Mutating a minibinder against a DUF1311 protein

The starting design was a 65-residue minibinder that rested its second and third helices against its target, a DUF1311 domain-containing protein from Profundibacter amoris. All structures and binding outcomes described here were computed, not measured.

Target sequence: MLPEAGAVAAQELVFSMQATDACIADSGHEGNTEQCIGVSANLCMERTNGGQSTAGMVACMGAELEAWDQRLNAAYAELMAREKAEDKEMADLGSAAPKQSPALLDMQRKWIAYRDARCNYIGAQWGGGSGTGPAVQGCHMVMTGKLALFLQQMLTDY

Starting binder sequence: DLFQELMNMTFYELEEYMFREYKKARRKAEEKGEEFPIDTDELFDIIKAFWFYLKQEKKEEEAKQ

Modelled complex:
């Protein structure tokens, strides 16, 4: 059996979200933490042997994308649990208030579909050339980071 | 200052910016009935080289502080 894909094209990445977290902390409450998306991938490209190749750039952006995906999923799960509890409390009180948790689920499902379509469109503009991979991966990284930050803010501010 | 903005871009931001400028330039050439001399593979090579150059310039700027 052939080894997993990592063994075939494996590149040991020098990757950490530390720079992203420092950028977010430095931004304070100025409301523009989205500018911090991509900074960890950049350092990964600079520090990783082969990080400035096309494959290295895709891998480094993929690592930051994975970190954002984990943060998004964690924030989503925590927010969903809170909103289900709030929805139950309102129902127990006989309230006709619209439910929060189905709206969150619907938003998430439509966001996934939109992300895939948008990033596919970005990739198609490169015409299948060597820039396609980095453009698609970067699109996924930025969109996922933005939603992760939004859901984290919903947990913190509301 | 555009150069300062470029030095502070992430790779993805620079790639997006240069791709937009490429499409504008290509469209102008097509409107004149001219062939544009750079394809997207050559563009990507230029983006990578420019990215490396900008990072070196930023490091040198930071070293002066």

On the binder's second helix, Phe11 lay against target Met45 and Met57, while Tyr12 covered a target helix from Ala135 to Val142. Binder residues Glu15, Phe19, Thr40, Leu43 and Phe44 gathered around target Trp126. Farther along the third helix, binder Trp51 and Phe52 met target Asn42 and Gln52, respectively. Each candidate was made by mutating the best binder so far, the incumbent, and was compared with it.

The first candidate combined Tyr12Val and Thr40Ile. The tyrosine had covered target Ala135, Gly138, Cys139 and Val142, and the threonine had touched target Trp126. By the model's reckoning, this variant bound about as well as the starting design, which was kept. Val12 only grazed the target, while Ile40 still met the tryptophan. Binder Asp41 lost a hydrogen bond to target Ser130 and binder Lys48 gained one to target Thr54, so losses and gains may have balanced.

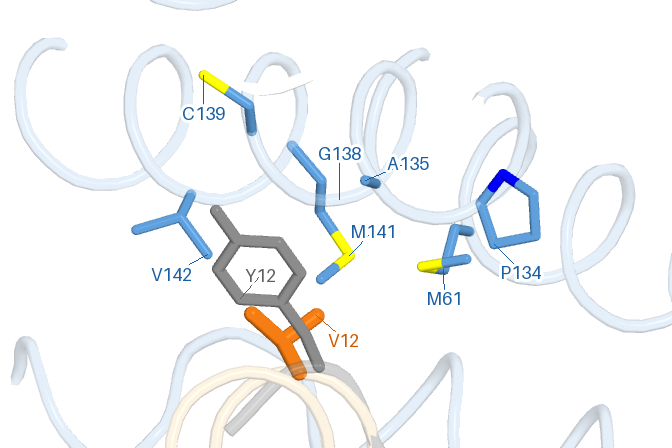
Tyr12Val, with the old side chain in gray, the new one in orange, and target residues including Ala135, Gly138 and Val142 in blue. Only one of the repeated predictions is pictured each time, with dashes for its possible hydrogen bonds; a bond that most other predictions lack is treated as absent in the text.

Phe52Trp and Lys55Arg came together on the third helix, where the phenylalanine had rested on target Gln52 and the lysine had brushed target Glu46. The predicted interface was better, and this candidate became the incumbent. Trp52 spread across target Met45, Glu46, Gln52 and Met57, and Arg55 formed a salt bridge with that glutamate. Both the broader ring and the charge pair plausibly helped, but their shares could not be separated.

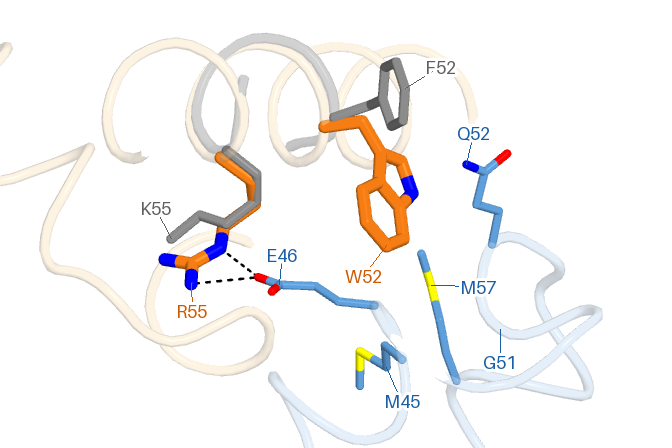
Phe52Trp and Lys55Arg beside target Met45, Glu46, Gln52 and Met57.

Trp51Phe shrank the neighbouring ring, which had lain against target Asn42. The modelled hold on the target tightened, and the mutation was carried forward. Phe51 lay against the same asparagine, so the contacts did not explain the gain. A single ring may simply have fitted more comfortably beside binder Trp52.

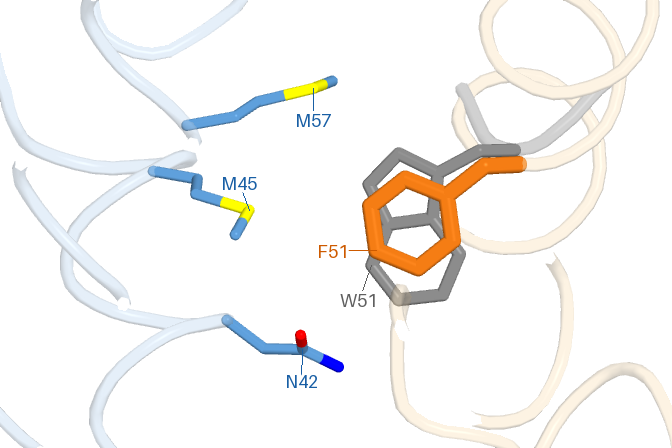
Trp51Phe beside target Asn42, Met45 and Met57.

Phe51Leu then replaced that ring on target Asn42 with a branched aliphatic side chain. The model expected binding to fall sharply, and Phe51 stayed. Leucine found no lasting contact, and binder Trp52 lost its packing against target Glu46 and Gln52. Hydrophobicity alone seemed insufficient here: a flat ring may both cover the asparagine and help seat its neighbour.

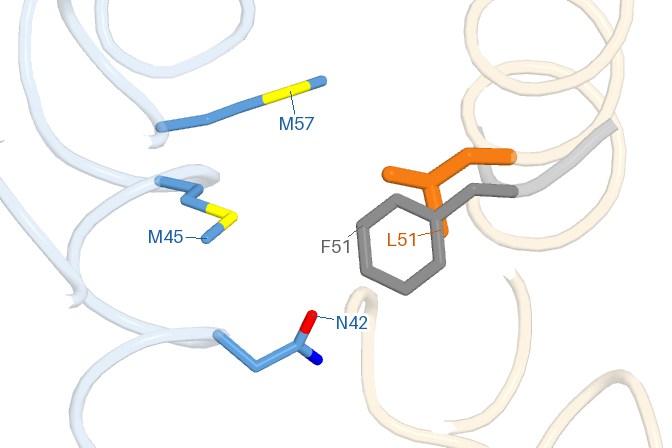
Phe51Leu beside target Asn42, Met45 and Met57.

Phe51His changed the same ring over target Asn42, together with Lys59Met at a third-helix position that had skimmed target Glu46. This variant was predicted to be a far weaker binder and was set aside. His51 hydrogen-bonded to the asparagine, Met59 made no stable contact, and binder Lys48 lost its bond to target Thr54. A polar ring was perhaps a poor substitute for phenyl packing, even with a new hydrogen bond, though the pairing left the cause uncertain.

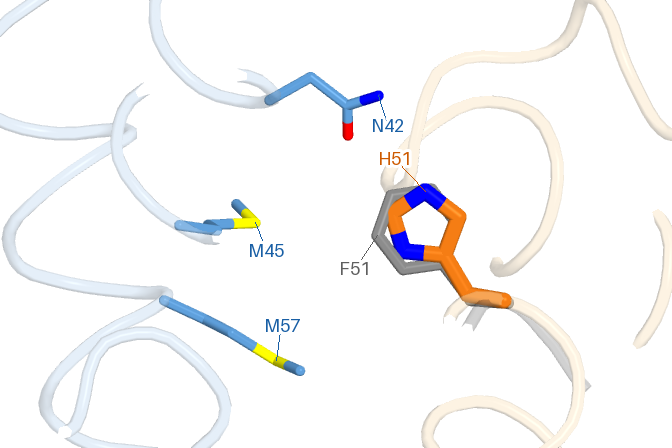
Phe51His beside target Asn42, Met45 and Met57.

Phe19Tyr added a hydroxyl to a second-helix ring that had leaned on target Gln125 and Trp126. The computed interface was about equal to the incumbent's, so Phe19 remained. Tyr19 kept both contacts and hydrogen-bonded to the glutamine's backbone. However, binder Thr40 and Asp41 lost hydrogen bonds to target Trp126 and Ser130, respectively, which suggested a trade with no net benefit.

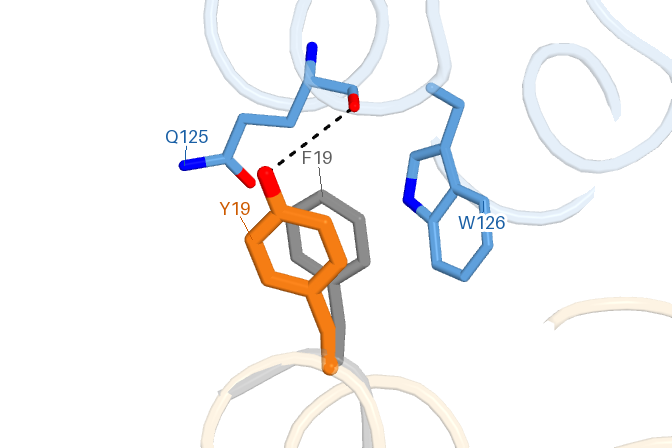
Phe19Tyr beside target Gln125 and Trp126.

Phe11His altered a residue whose ring had touched target Met45 and Met57 and whose backbone had bonded to target Asn42. The predicted hold loosened, and the mutation was dropped. His11 kept the backbone bond and target Met57 but lost target Met45, while binder Glu15 and Thr40 lost packing against target Trp126. The methionines probably preferred a larger, less polar ring.

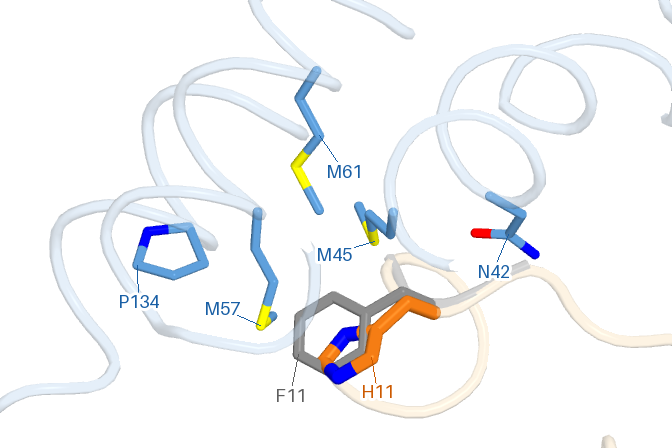
Phe11His beside target Asn42, Met45, Met57 and Met61.

Glu15Pro put proline into the second helix, where glutamate had lain against target Trp126 and Ala135. Binding was expected to fall, and the incumbent stood. Pro15 scarcely reached the tryptophan, and binder Thr40 lost both its packing and its hydrogen bond there. Proline has little reach and no backbone amide hydrogen, so it may have cost contact and disturbed the helix.

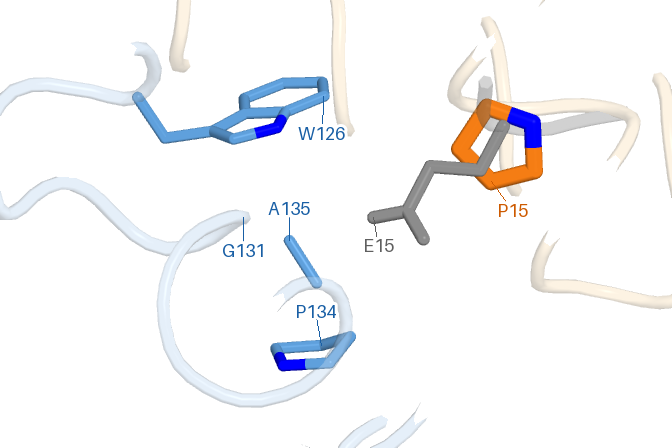
Glu15Pro beside target Trp126, Pro134 and Ala135.

Tyr12Phe was paired with Trp52Tyr. The original tyrosine had covered target Ala135, Gly138, Cys139 and Val142, and the tryptophan had spanned target Met45, Glu46, Gln52 and Met57. The model judged the pair a weaker binder, and neither mutation was kept. Phe12 preserved its position's contacts, whereas Tyr52 retained only the glutamine. That pointed to the smaller ring at binder position 52, although the missing hydroxyl at position 12 could also have mattered.

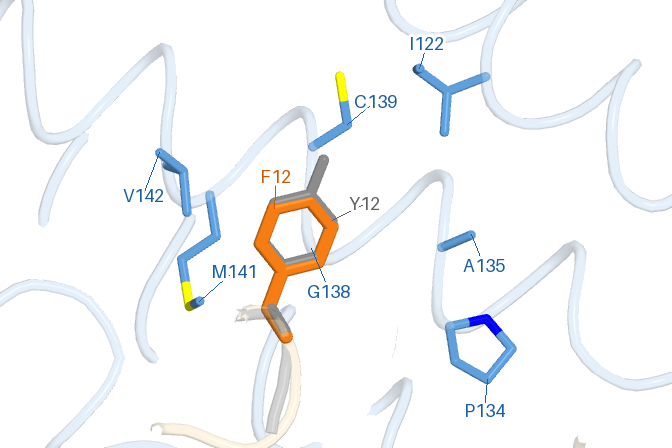
Tyr12Phe beside target Ala135, Gly138, Cys139 and Val142.

Lys59Ala trimmed the lysine that had only skimmed target Glu46. The predicted interface was about level with the incumbent's, and the lysine stayed. Ala59 made no persistent contact, and the other contacts held. This position appeared to contribute little, which made histidine the likelier cause of the earlier result with Phe51His and Lys59Met.

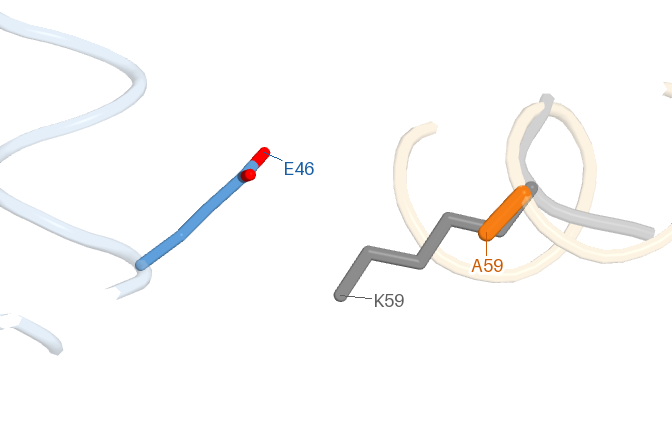
Lys59Ala beside target Glu46.

Phe11Ile exchanged the ring on target Met45 and Met57 for a branched hydrophobic group. The modelled grip was looser, so Phe11 was retained. Ile11 still touched both methionines and kept the backbone bond to target Asn42, but binder Glu15 lost its packing against target Trp126 and Ala135. Histidine had brought the same loss, suggesting that phenylalanine's shape helped position the second helix.

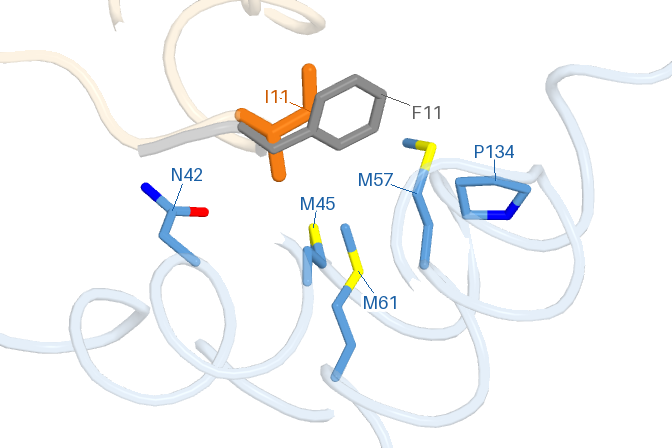
Phe11Ile beside target Asn42, Met45, Met57 and Met61.

Phe19Trp and Phe44Leu changed two rings flanking target Trp126. The first had also touched target Gln125, and the second target Thr54, Ser130, Gly131 and Pro134. The model expected binding to drop, and the candidate was discarded. Trp19 kept its position's partners, but Leu44 reached only the serine and glycine, and binder Thr40 lost its bond to the target backbone. Reduced coverage at binder position 44 was a plausible cause, though not an isolated one.

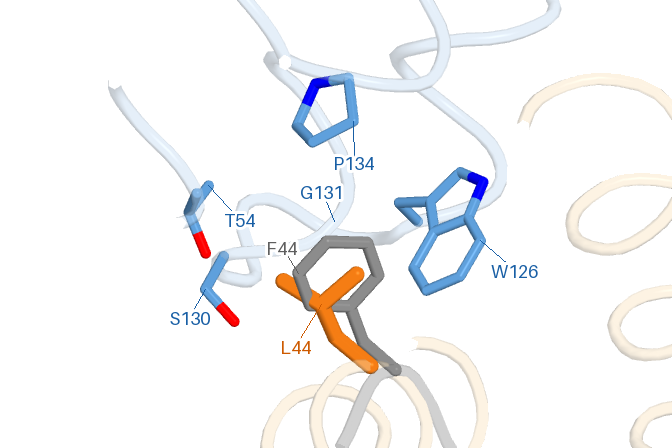
Phe44Leu beside target Thr54, Trp126, Ser130, Gly131 and Pro134.

Phe44Leu was next combined with Phe51Thr, replacing both the ring beside target Trp126 and the ring on target Asn42. By the model's estimate, this was a much weaker binder, and the incumbent remained. Leu44 again touched only target Ser130 and Gly131, and Thr51 had no stable partner. Binder Trp52 slipped from target Glu46 and Gln52, as it had with Phe51Leu, consistent with a ring at position 51 supporting its neighbour.

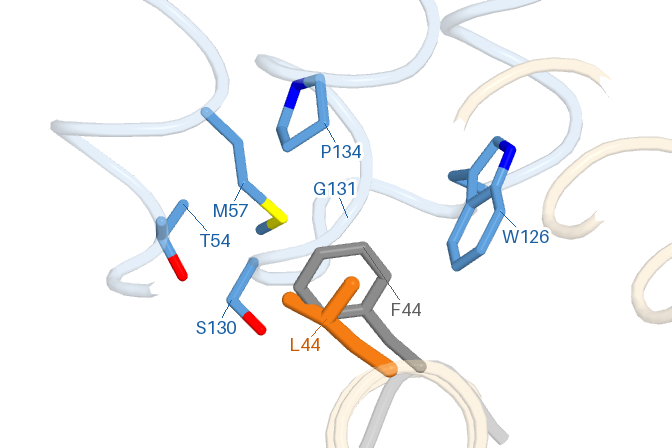
Phe44Leu beside target Thr54, Met57, Trp126, Ser130 and Gly131.

Glu15Leu placed a nonpolar side chain where glutamate had met target Trp126 and Ala135. The computed interface improved, and this candidate became the incumbent. Leu15 touched the same residues, so the explanation probably lay in chemistry. Leucine could cover this nonpolar patch without the cost of partly burying a charge and, unlike proline, it suited a helix.

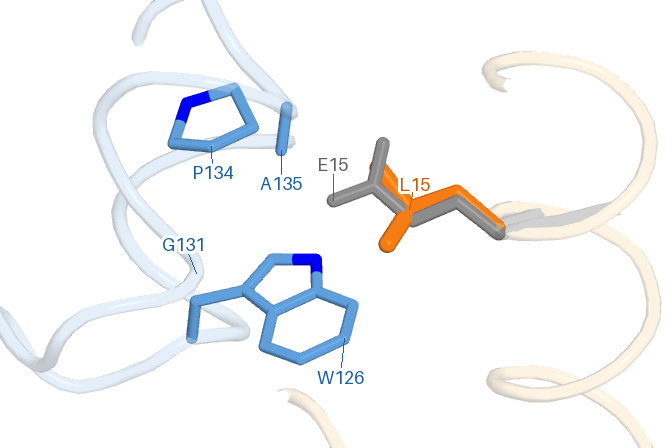
Glu15Leu beside target Trp126, Pro134 and Ala135.

Tyr12Gln and Arg55Lys altered the ring lying along target Ala135 to Val142 and the arginine paired with target Glu46. The predicted hold slackened, and both were rejected. Gln12 kept only target Gly138 and Val142, while Lys55 merely brushed target Asn42 and Glu46. Either loss could have mattered, and keeping a positive charge had not been enough to keep the salt bridge.

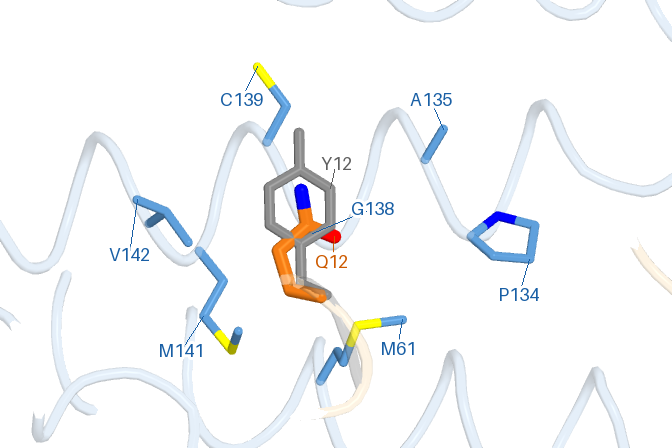
Tyr12Gln beside target Ala135, Gly138, Cys139 and Val142.

Thr10Lys lengthened a loop residue just before the second helix that had touched target Gly38 and Val39. Binding was expected to hold about steady, and Thr10 stayed. Lys10 kept those contacts, added target Ile37 and Asn42, and hydrogen-bonded to the backbone of target Gln35. The cost of ordering a flexible, well-hydrated side chain may have offset the additions.

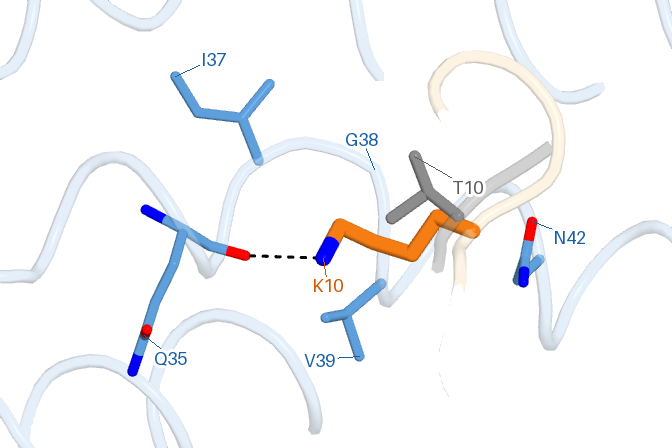
Thr10Lys beside target Gln35, Ile37, Gly38, Val39 and Asn42.

Tyr12Gln was also tried with Asp41His. The tyrosine had covered target Ala135, Gly138, Cys139 and Val142, and the third-helix aspartate had bonded to the backbone of target Ser130. The model rated this variant a weaker binder, and it was not adopted. Gln12 again lost the alanine and cysteine, and His41 rested on target Gly129 without the hydrogen bond. Both glutamine candidates thus hinted at the value of a ring at position 12, but neither isolated it, and valine had been tolerated there alongside Thr40Ile.

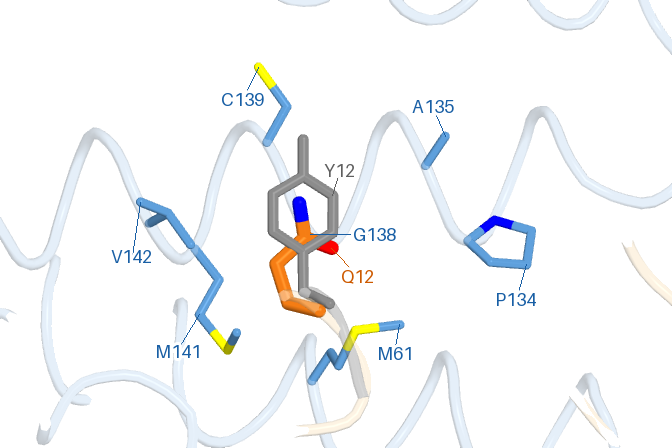
Tyr12Gln with target Ala135, Gly138, Cys139, Met141 and Val142.

The best design overall carried Glu15Leu, Trp51Phe, Phe52Trp and Lys55Arg. It was predicted to bind far better than the starting design, and its interface was modelled with confidence.

Final binder sequence: DLFQELMNMTFYELLEYMFREYKKARRKAEEKGEEFPIDTDELFDIIKAFFWYLRQEKKEEEAKQ

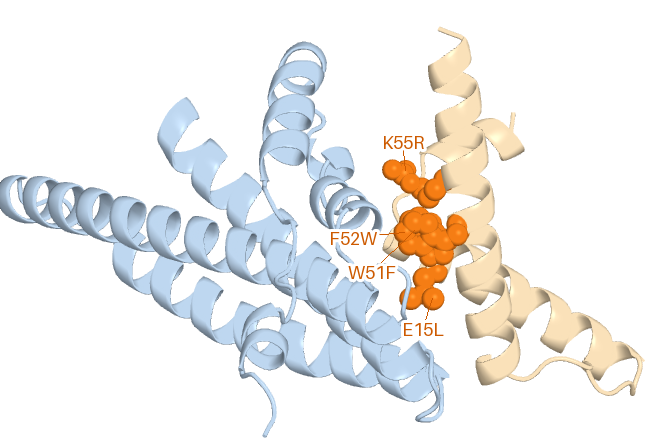
The final complex, with the target in pale blue, the binder in pale orange and the side chains that differ from the start as orange spheres.

Taken together, the predictions favored aromatic rings over the target's Asn42, Met45 and Met57: phenylalanine at binder positions 11 and 51, and tryptophan at 52, accompanied by arginine at 55 to pair with target Glu46. Around target Trp126, they favored leucine at binder position 15, phenylalanine or tyrosine at 19, and probably phenylalanine at 44. Binder Tyr12 and Asp41 looked worth keeping, on evidence from paired mutations only, while positions 10 and 59 each tolerated a substitution.

The predictions argued against proline at binder position 15, histidine or isoleucine at 11 and, most strongly, a nonaromatic or small polar side chain at 51. Added hydrogen bonds at positions 10 and 19 brought no predicted gain, so well-fitted nonpolar surface appeared to be what this target rewarded most.